# Fitting a minibinder to a cold shock protein

The surface this binder covers is a set of beta strands bearing exposed aromatic rings, bordered by loops rich in charged residues. It belongs to a cold shock DNA/RNA-binding protein.

Target sequence: MEKGTVKWFNDSKGFGFLEQENGEDVFVHFSAITGDGFKSLTEGDKVTFDVTRGPKGLQAANVTRM

The 92-residue helical minibinder starts as: SDEEEEEEVEELASQPSPYDRQLATIIRILRRLAREAKREGKASEYSAFWTKAALDLVKDALAKPKNDGQRRRFKMAERLIKKNARILKKYA

The predicted pose of the binder on its target:
Amino acid sequence: MEKGTVKWFNDSKGFGFLEQENGEDVFVHFSAITGDGFKSLTEGDKVTFDVTRGPKGLQAANVTRM
Amino acid sequence: SDEEEEEEVEELASQPSPYDRQLATIIRILRRLAREAKREGKASEYSAFWTKAALDLVKDALAKPKNDGQRRRFKMAERLIKKNARILKKYA
């Protein structure tokens, strides 16, 4: 489980990027955000997440607002 | 040059506007994919996705620039996107 900050998230496109403390930016798709209802993030939000390495590079899973 | 392009991307990345920052991120991805395509002789399977995402984003940005400075940066972004898209198409 990693900690990071939302770099940006585009609501209309449904994806964004997370900044890690020591590492590469991580792609986040809205479907990886935990919880019910509208799945979105706001720049500057502190989040926890898991990192998976896929064909697109680093991708976030289980993204939860702190 | 490659250095000049990175300076152009950093100009976008340093702006407070969401479109500027989002374009900077996606352009860096396209530039990396294009470099990898040249080295590998074949474009990544994700090139089509990121090219479409970049073109869609810059189209949205160009529809509503807030001032002449932003319009100039968005046109610069469009140029960089199209250049890298052509490289990726060549290696598709």

All structures and effects on binding described here come from a prediction model, and none from an experiment. Each variant is made from the current lead, initially the starting design, and compared with it. Mutations are always in the binder.

## 1. Q22->H/F49->N

Q22 in helix 2 lies against target W8 and hydrogen-bonds to target N10, while F49 in helix 3 has no steady partner. What happens when both change?

The pair is predicted to weaken binding greatly. No reliable complex emerges, and neither mutation can be blamed individually.

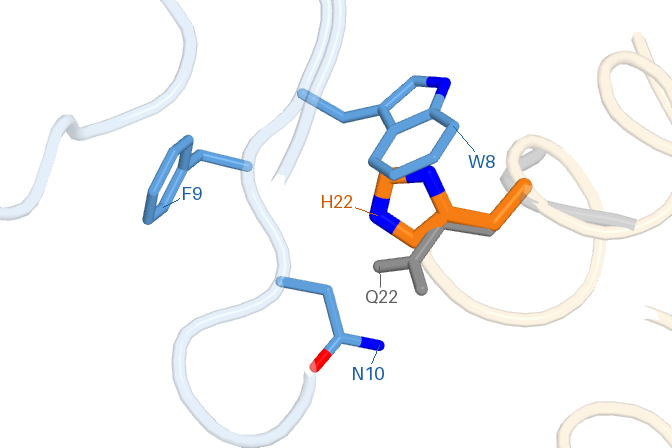
Q22->H laid onto the lead's pose, with the old side chain gray, the new one orange and target W8, F9 and N10 blue. Each close-up shows one of several predicted models, with close polar atoms joined by dashes; only those that persist from model to model count as bonds in the text.

## 2. Y46->E

Y46 in helix 3 rests on the target loop at P55 and K56. How does glutamate compare?

By the model, this variant is far more likely to bind, and it becomes the current lead. E46 touches target K56 and makes a backbone-to-backbone hydrogen bond with target P55, while binder F49 also settles against that lysine. A smaller, acidic residue probably suits this basic loop.

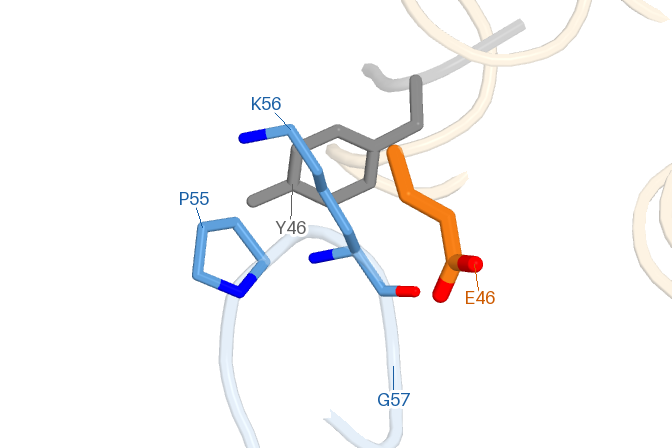
Y46->E beside target P55, K56 and G57.

## 3. I26->L/W50->K

I26 in helix 2 touches target F15, and W50 in helix 3 covers target F15, F17 and F27. What do leucine and lysine do here?

Together they are predicted to strengthen binding, and both are carried forward. Each contacts target F17, and K50 hydrogen-bonds to the backbone of target K56. Binder R32 and D56 gain salt bridges to target E24 and K13, respectively. Lysine may help by pairing a greasy stem with a polar tip, though its contribution is not isolated.

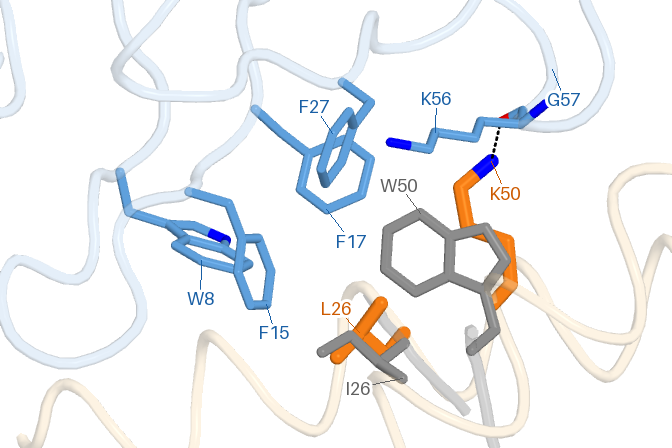
I26->L/W50->K among target F15, F17, F27 and K56.

## 4. E45->V

E45, in the loop before helix 3, leans on target P55. Can valine take its place?

The model makes binding much less likely and finds no dependable pose. Valine's branched side chain may fit poorly at the start of the helix.

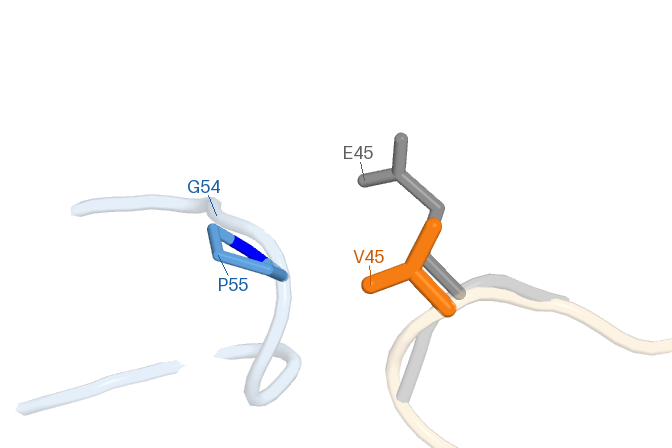
E45->V overlaid on the lead's pose, near target G54 and P55.

## 5. E46->K

E46 meets target P55, K56 and G57. What follows from reversing its charge?

Predicted binding weakens sharply, leaving the binder's placement uncertain. Repulsion from target R53 and K56 is a plausible cause.

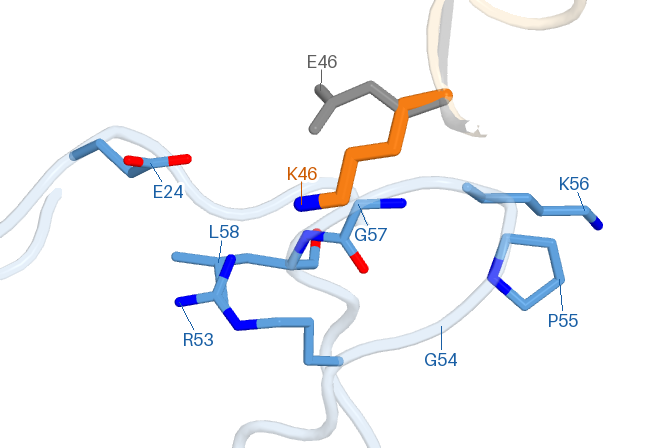
E46->K overlaid on the lead's pose, near target R53, P55 and K56.

## 6. A53->I

A53 in helix 3 only grazes target F15. What does a larger hydrocarbon change?

Isoleucine is predicted to strengthen binding and joins the current lead. It reaches target F15 and F27, probably filling space over their rings. Binder E46 also gains a salt bridge to target R53.

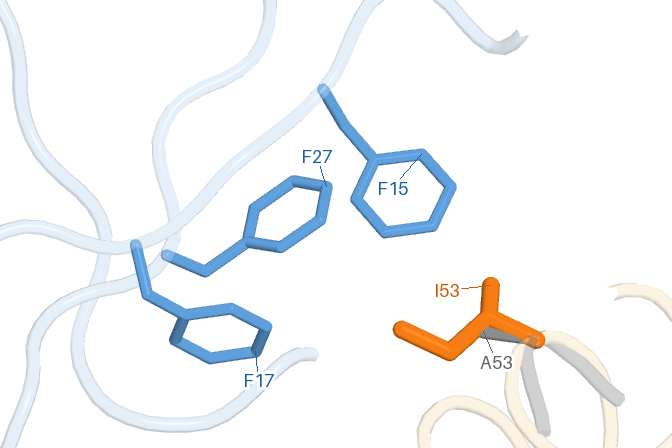
A53->I facing target F15, F17 and F27.

## 7. K50->F/D60->W

K50 contacts target F17 and the backbone of target K56. Farther along helix 3, D60 pairs with target K13. How do two aromatics fare?

This variant is far less likely to bind, by the model. F50 touches target F17 and F27, and W60 touches target S12 and K13, but the old hydrogen bond and salt bridge vanish, as do the bridges from binder R32 and E46. The added packing apparently cannot repay those losses.

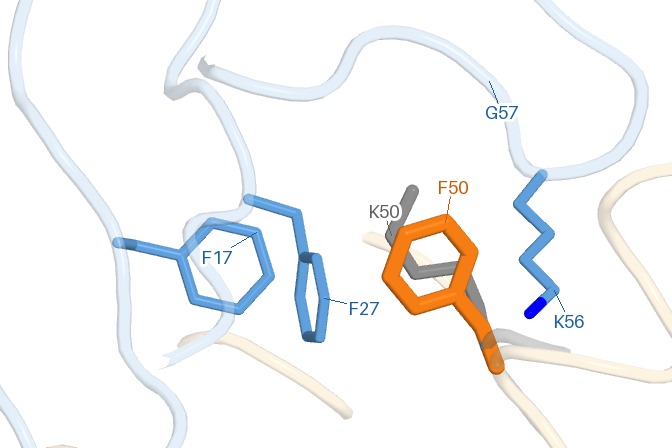
K50->F beside target F17, F27 and K56.

## 8. Q22->Y

Q22 sits against target W8 and N10, hydrogen-bonding to the latter. Does a tyrosine ring make a difference?

Predicted binding is about the same, so the current lead stays. Y22 keeps both neighbors without the hydrogen bond. Binder Y19 now bonds to target N10, perhaps compensating.

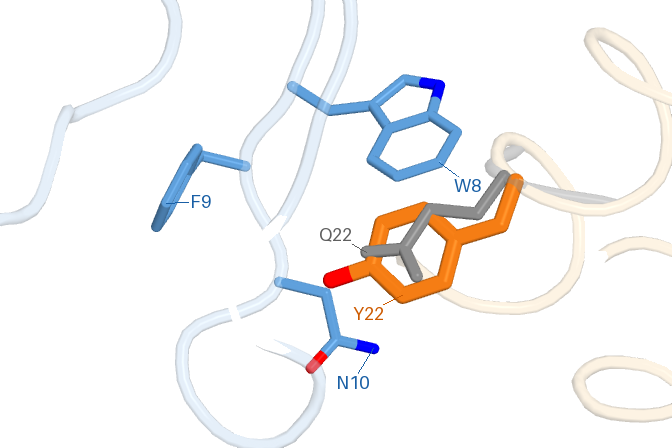
Q22->Y beside target W8 and N10.

## 9. E46->L

E46 pairs with target R53 and touches target K56 and G57, but also lies near the target's like-charged E24. What if it becomes neutral?

Leucine is predicted to weaken binding severely. It retains only target G57, and binder K50 slips off target F17. The acid's fit to the basic loop seems to outweigh any nearby repulsion.

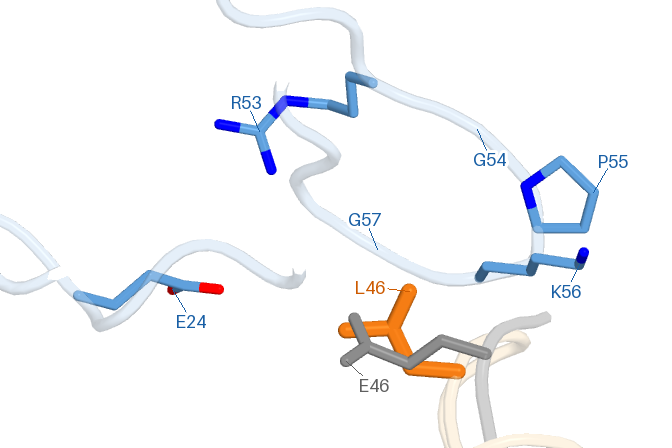
E46->L near target E24, R53, K56 and G57.

## 10. T25->R/R32->H

In helix 2, T25 hydrogen-bonds to target W8 and nestles against it and F17, while R32 pairs with target E24. What comes of replacing both?

Binding becomes far less likely, by the model, with no trustworthy arrangement of the chains. Arginine may crowd the rings, although this pair alone cannot establish that.

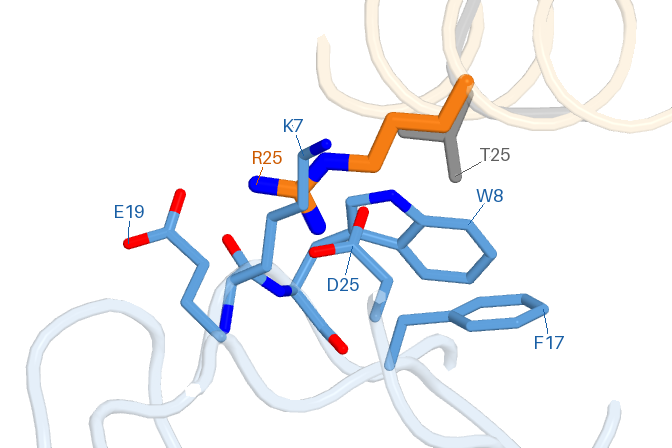
T25->R overlaid on the lead's pose, near target K7, W8 and F17.

## 11. Q22->M/E45->M

Q22 contacts target W8 and N10, and E45 contacts target P55. How do two methionines compare?

The prediction hardly moves, and neither is kept. Both preserve the packing, although the hydrogen bond to target N10 goes. Set beside valine, M45 suggests that an unbranched shape near the backbone matters more there than charge.

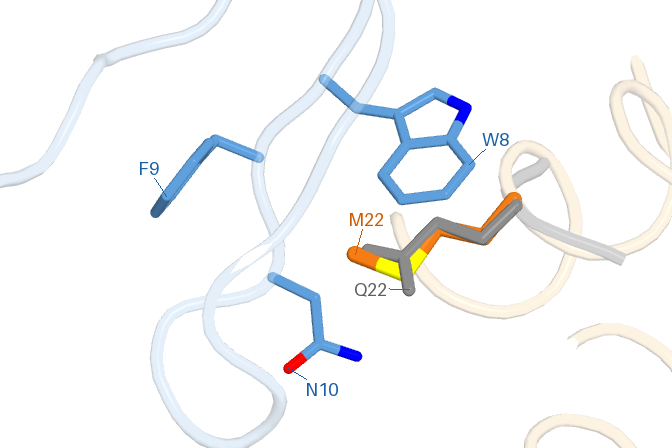
Q22->M beside target W8 and N10.

## 12. T25->V/R32->N

T25 touches target F17 and hydrogen-bonds to target W8, and R32 bridges to target E24. What do valine and asparagine bring?

They are predicted to weaken binding. V25 lies against target K7 and W8 with no hydrogen bond, and N32 has no lasting contact. Valine is about threonine's size, so the missing hydroxyl may matter, but the salt bridge is lost too.

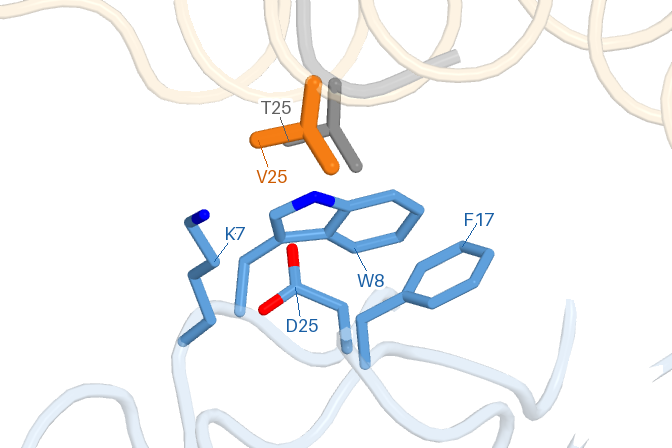
T25->V near target K7, W8 and F17.

## 13. L26->V/I53->E

L26 rests on target F17, and I53 on target F15 and F27. What happens with one shortened and the other charged?

Modelled binding is much weaker, and no clear pose forms. Burying an acid against phenylalanines is probably costly, and valine's shorter reach may contribute.

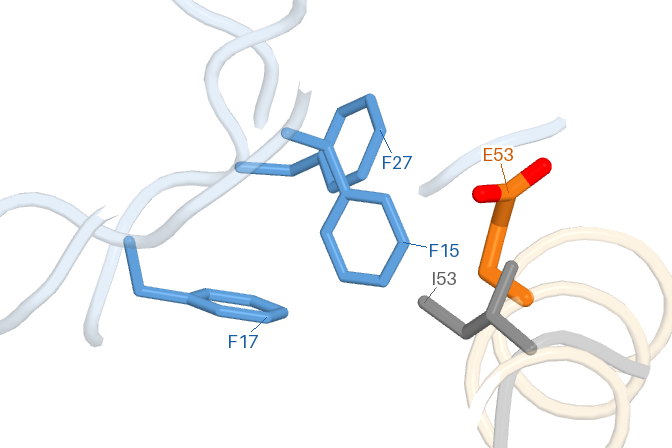
I53->E overlaid on the lead's pose, facing target F15, F17 and F27.

## 14. K50->E/L57->E

K50 engages target F17 and K56, while L57 in helix 3 just brushes target N10 and K13. Does this face accept two glutamates?

The model finds the variant far less likely to bind and cannot place it reliably. Glutamate cannot donate lysine's hydrogen bond, which may explain part of the loss.

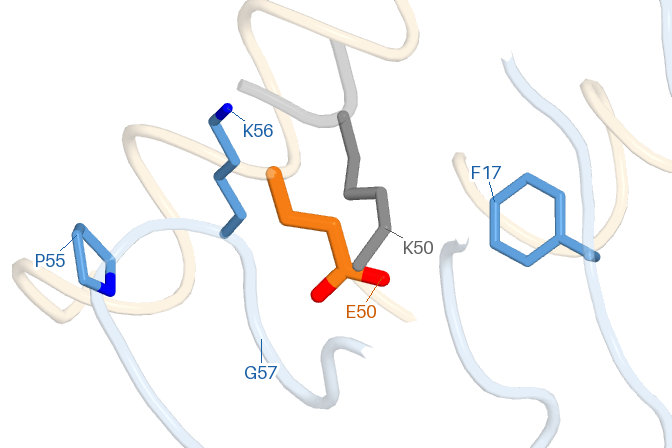
K50->E overlaid on the lead's pose, near target F17 and K56.

## 15. Q22->E

Q22 touches target W8 and hydrogen-bonds to target N10. What if its amide becomes an acid?

Binding is predicted to stay level, and glutamine remains in the current lead. E22 keeps the packing and the hydrogen bond, consistent with its similar shape.

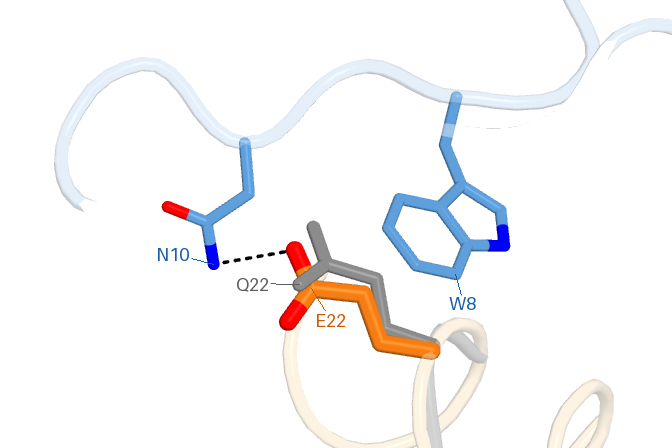
Q22->E beside target W8 and N10.

## 16. I53->K

I53 covers target F15 and F27. Can lysine's long stem do that job?

A large drop in binding is predicted, with no convincing complex. Alongside the glutamate variant, this suggests the site disfavors charge of either sign.

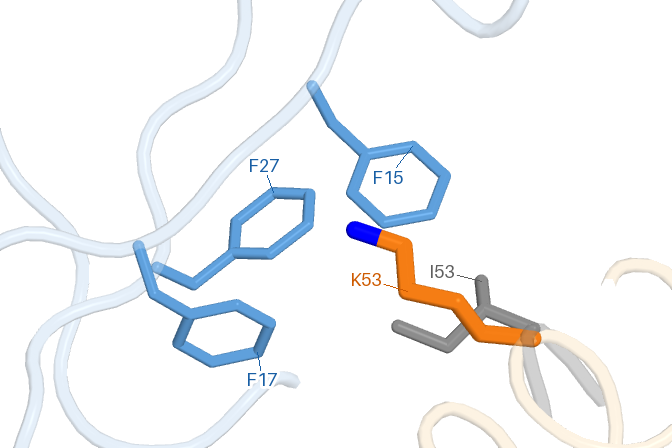
I53->K overlaid on the lead's pose, facing target F15, F17 and F27.

## 17. R32->H

R32 forms a salt bridge with target E24. What does histidine do by itself?

By the model, binding is about equally likely, and the current lead stands. H32 makes no steady contact, so the bridge looks dispensable. That points to the T25 mutations as the likelier problem in variants 10 and 12.

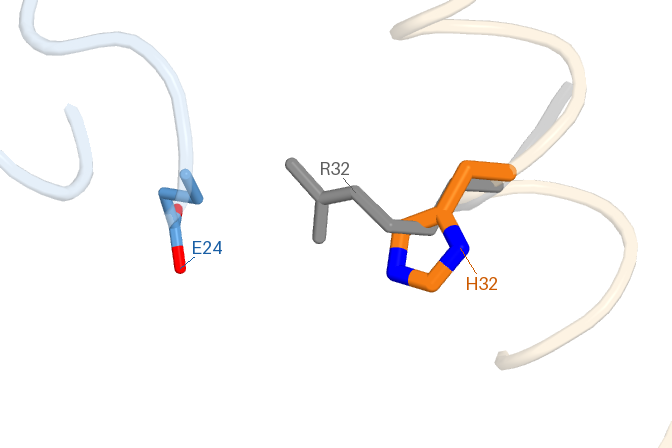
R32->H near target E24.

## 18. Q22->Y/D60->Y

Q22 meets target W8 and N10, and D60 pairs with target K13. How does tyrosine at both positions fare?

The combination is predicted to weaken binding greatly, and its pose is unresolved. Since Q22->Y alone is neutral, suspicion falls on the lost charge or added bulk at position 60.

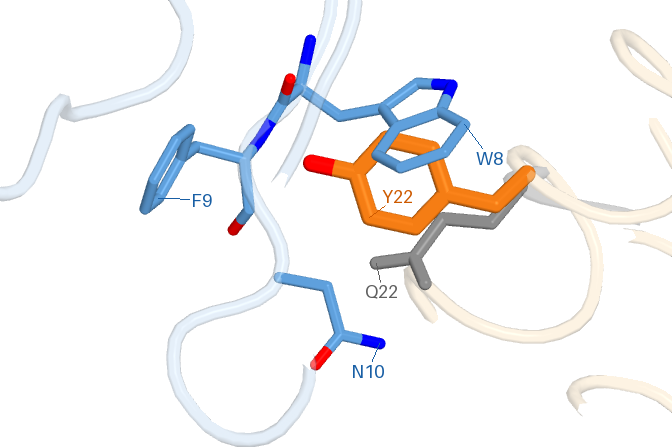
Q22->Y overlaid on the lead's pose, beside target W8 and N10.

## 19. L88->I

L88 in helix 4 has no regular contact with the target. Does its branching matter?

Predicted binding is essentially unchanged, and the mutation is left out. I88 likewise finds no target partner. Binder E46 trades its bridge to target R53 for a backbone bond to target P55, a shift the contacts do not explain.

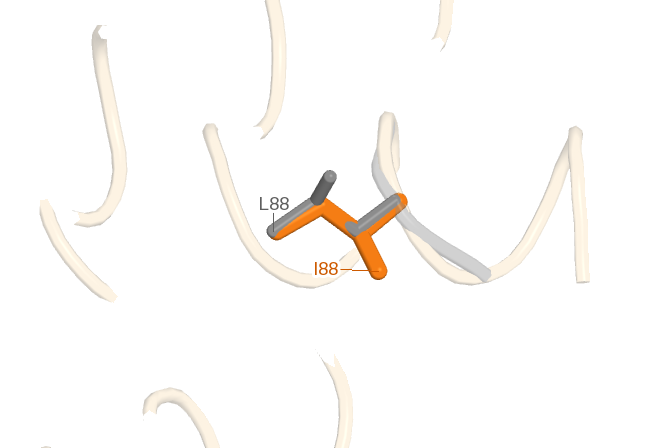
L88->I, with no target residue close enough to draw.

## What this target wants from a binder

The best design is variant 6, which carries I26->L/Y46->E/W50->K/A53->I and is, by the model, far more likely to bind than the start.

Its sequence is: SDEEEEEEVEELASQPSPYDRQLATLIRILRRLAREAKREGKASEESAFKTKIALDLVKDALAKPKNDGQRRRFKMAERLIKKNARILKKYA

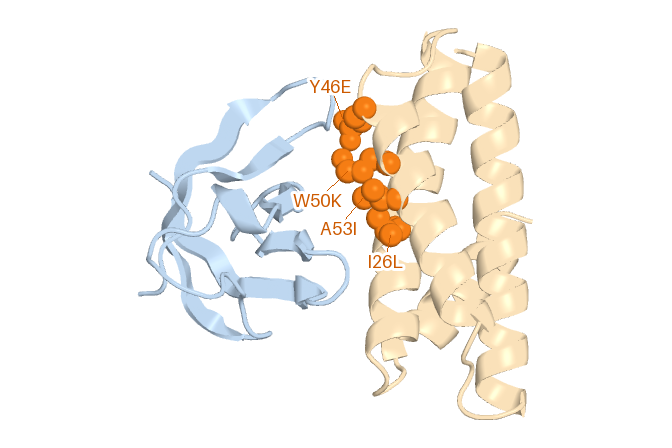
The final complex, with the target pale blue, the binder pale orange and side chains that differ from the start as orange spheres.

The predictions favor aliphatic side chains over the target's F15, F17 and F27, supplied by binder L26, I29 and especially I53. Beside them, they favor residues that both pack and hydrogen-bond: binder T25 at target W8, and binder K50 between target F17 and the K56 backbone, although both were changed only in pairs. At the rim, they favor acids facing basic loops, most clearly binder E46 near target R53 and K56, and probably binder D60 at target K13.

Binder position 22 accepts several side chains that maintain packing, and position 32 can give up its salt bridge. The predictions disfavor charge at binder position 53, tyrosine, leucine or lysine at 46, valine at 45, and probably the loss of threonine at 25 or a bulky aromatic at 60.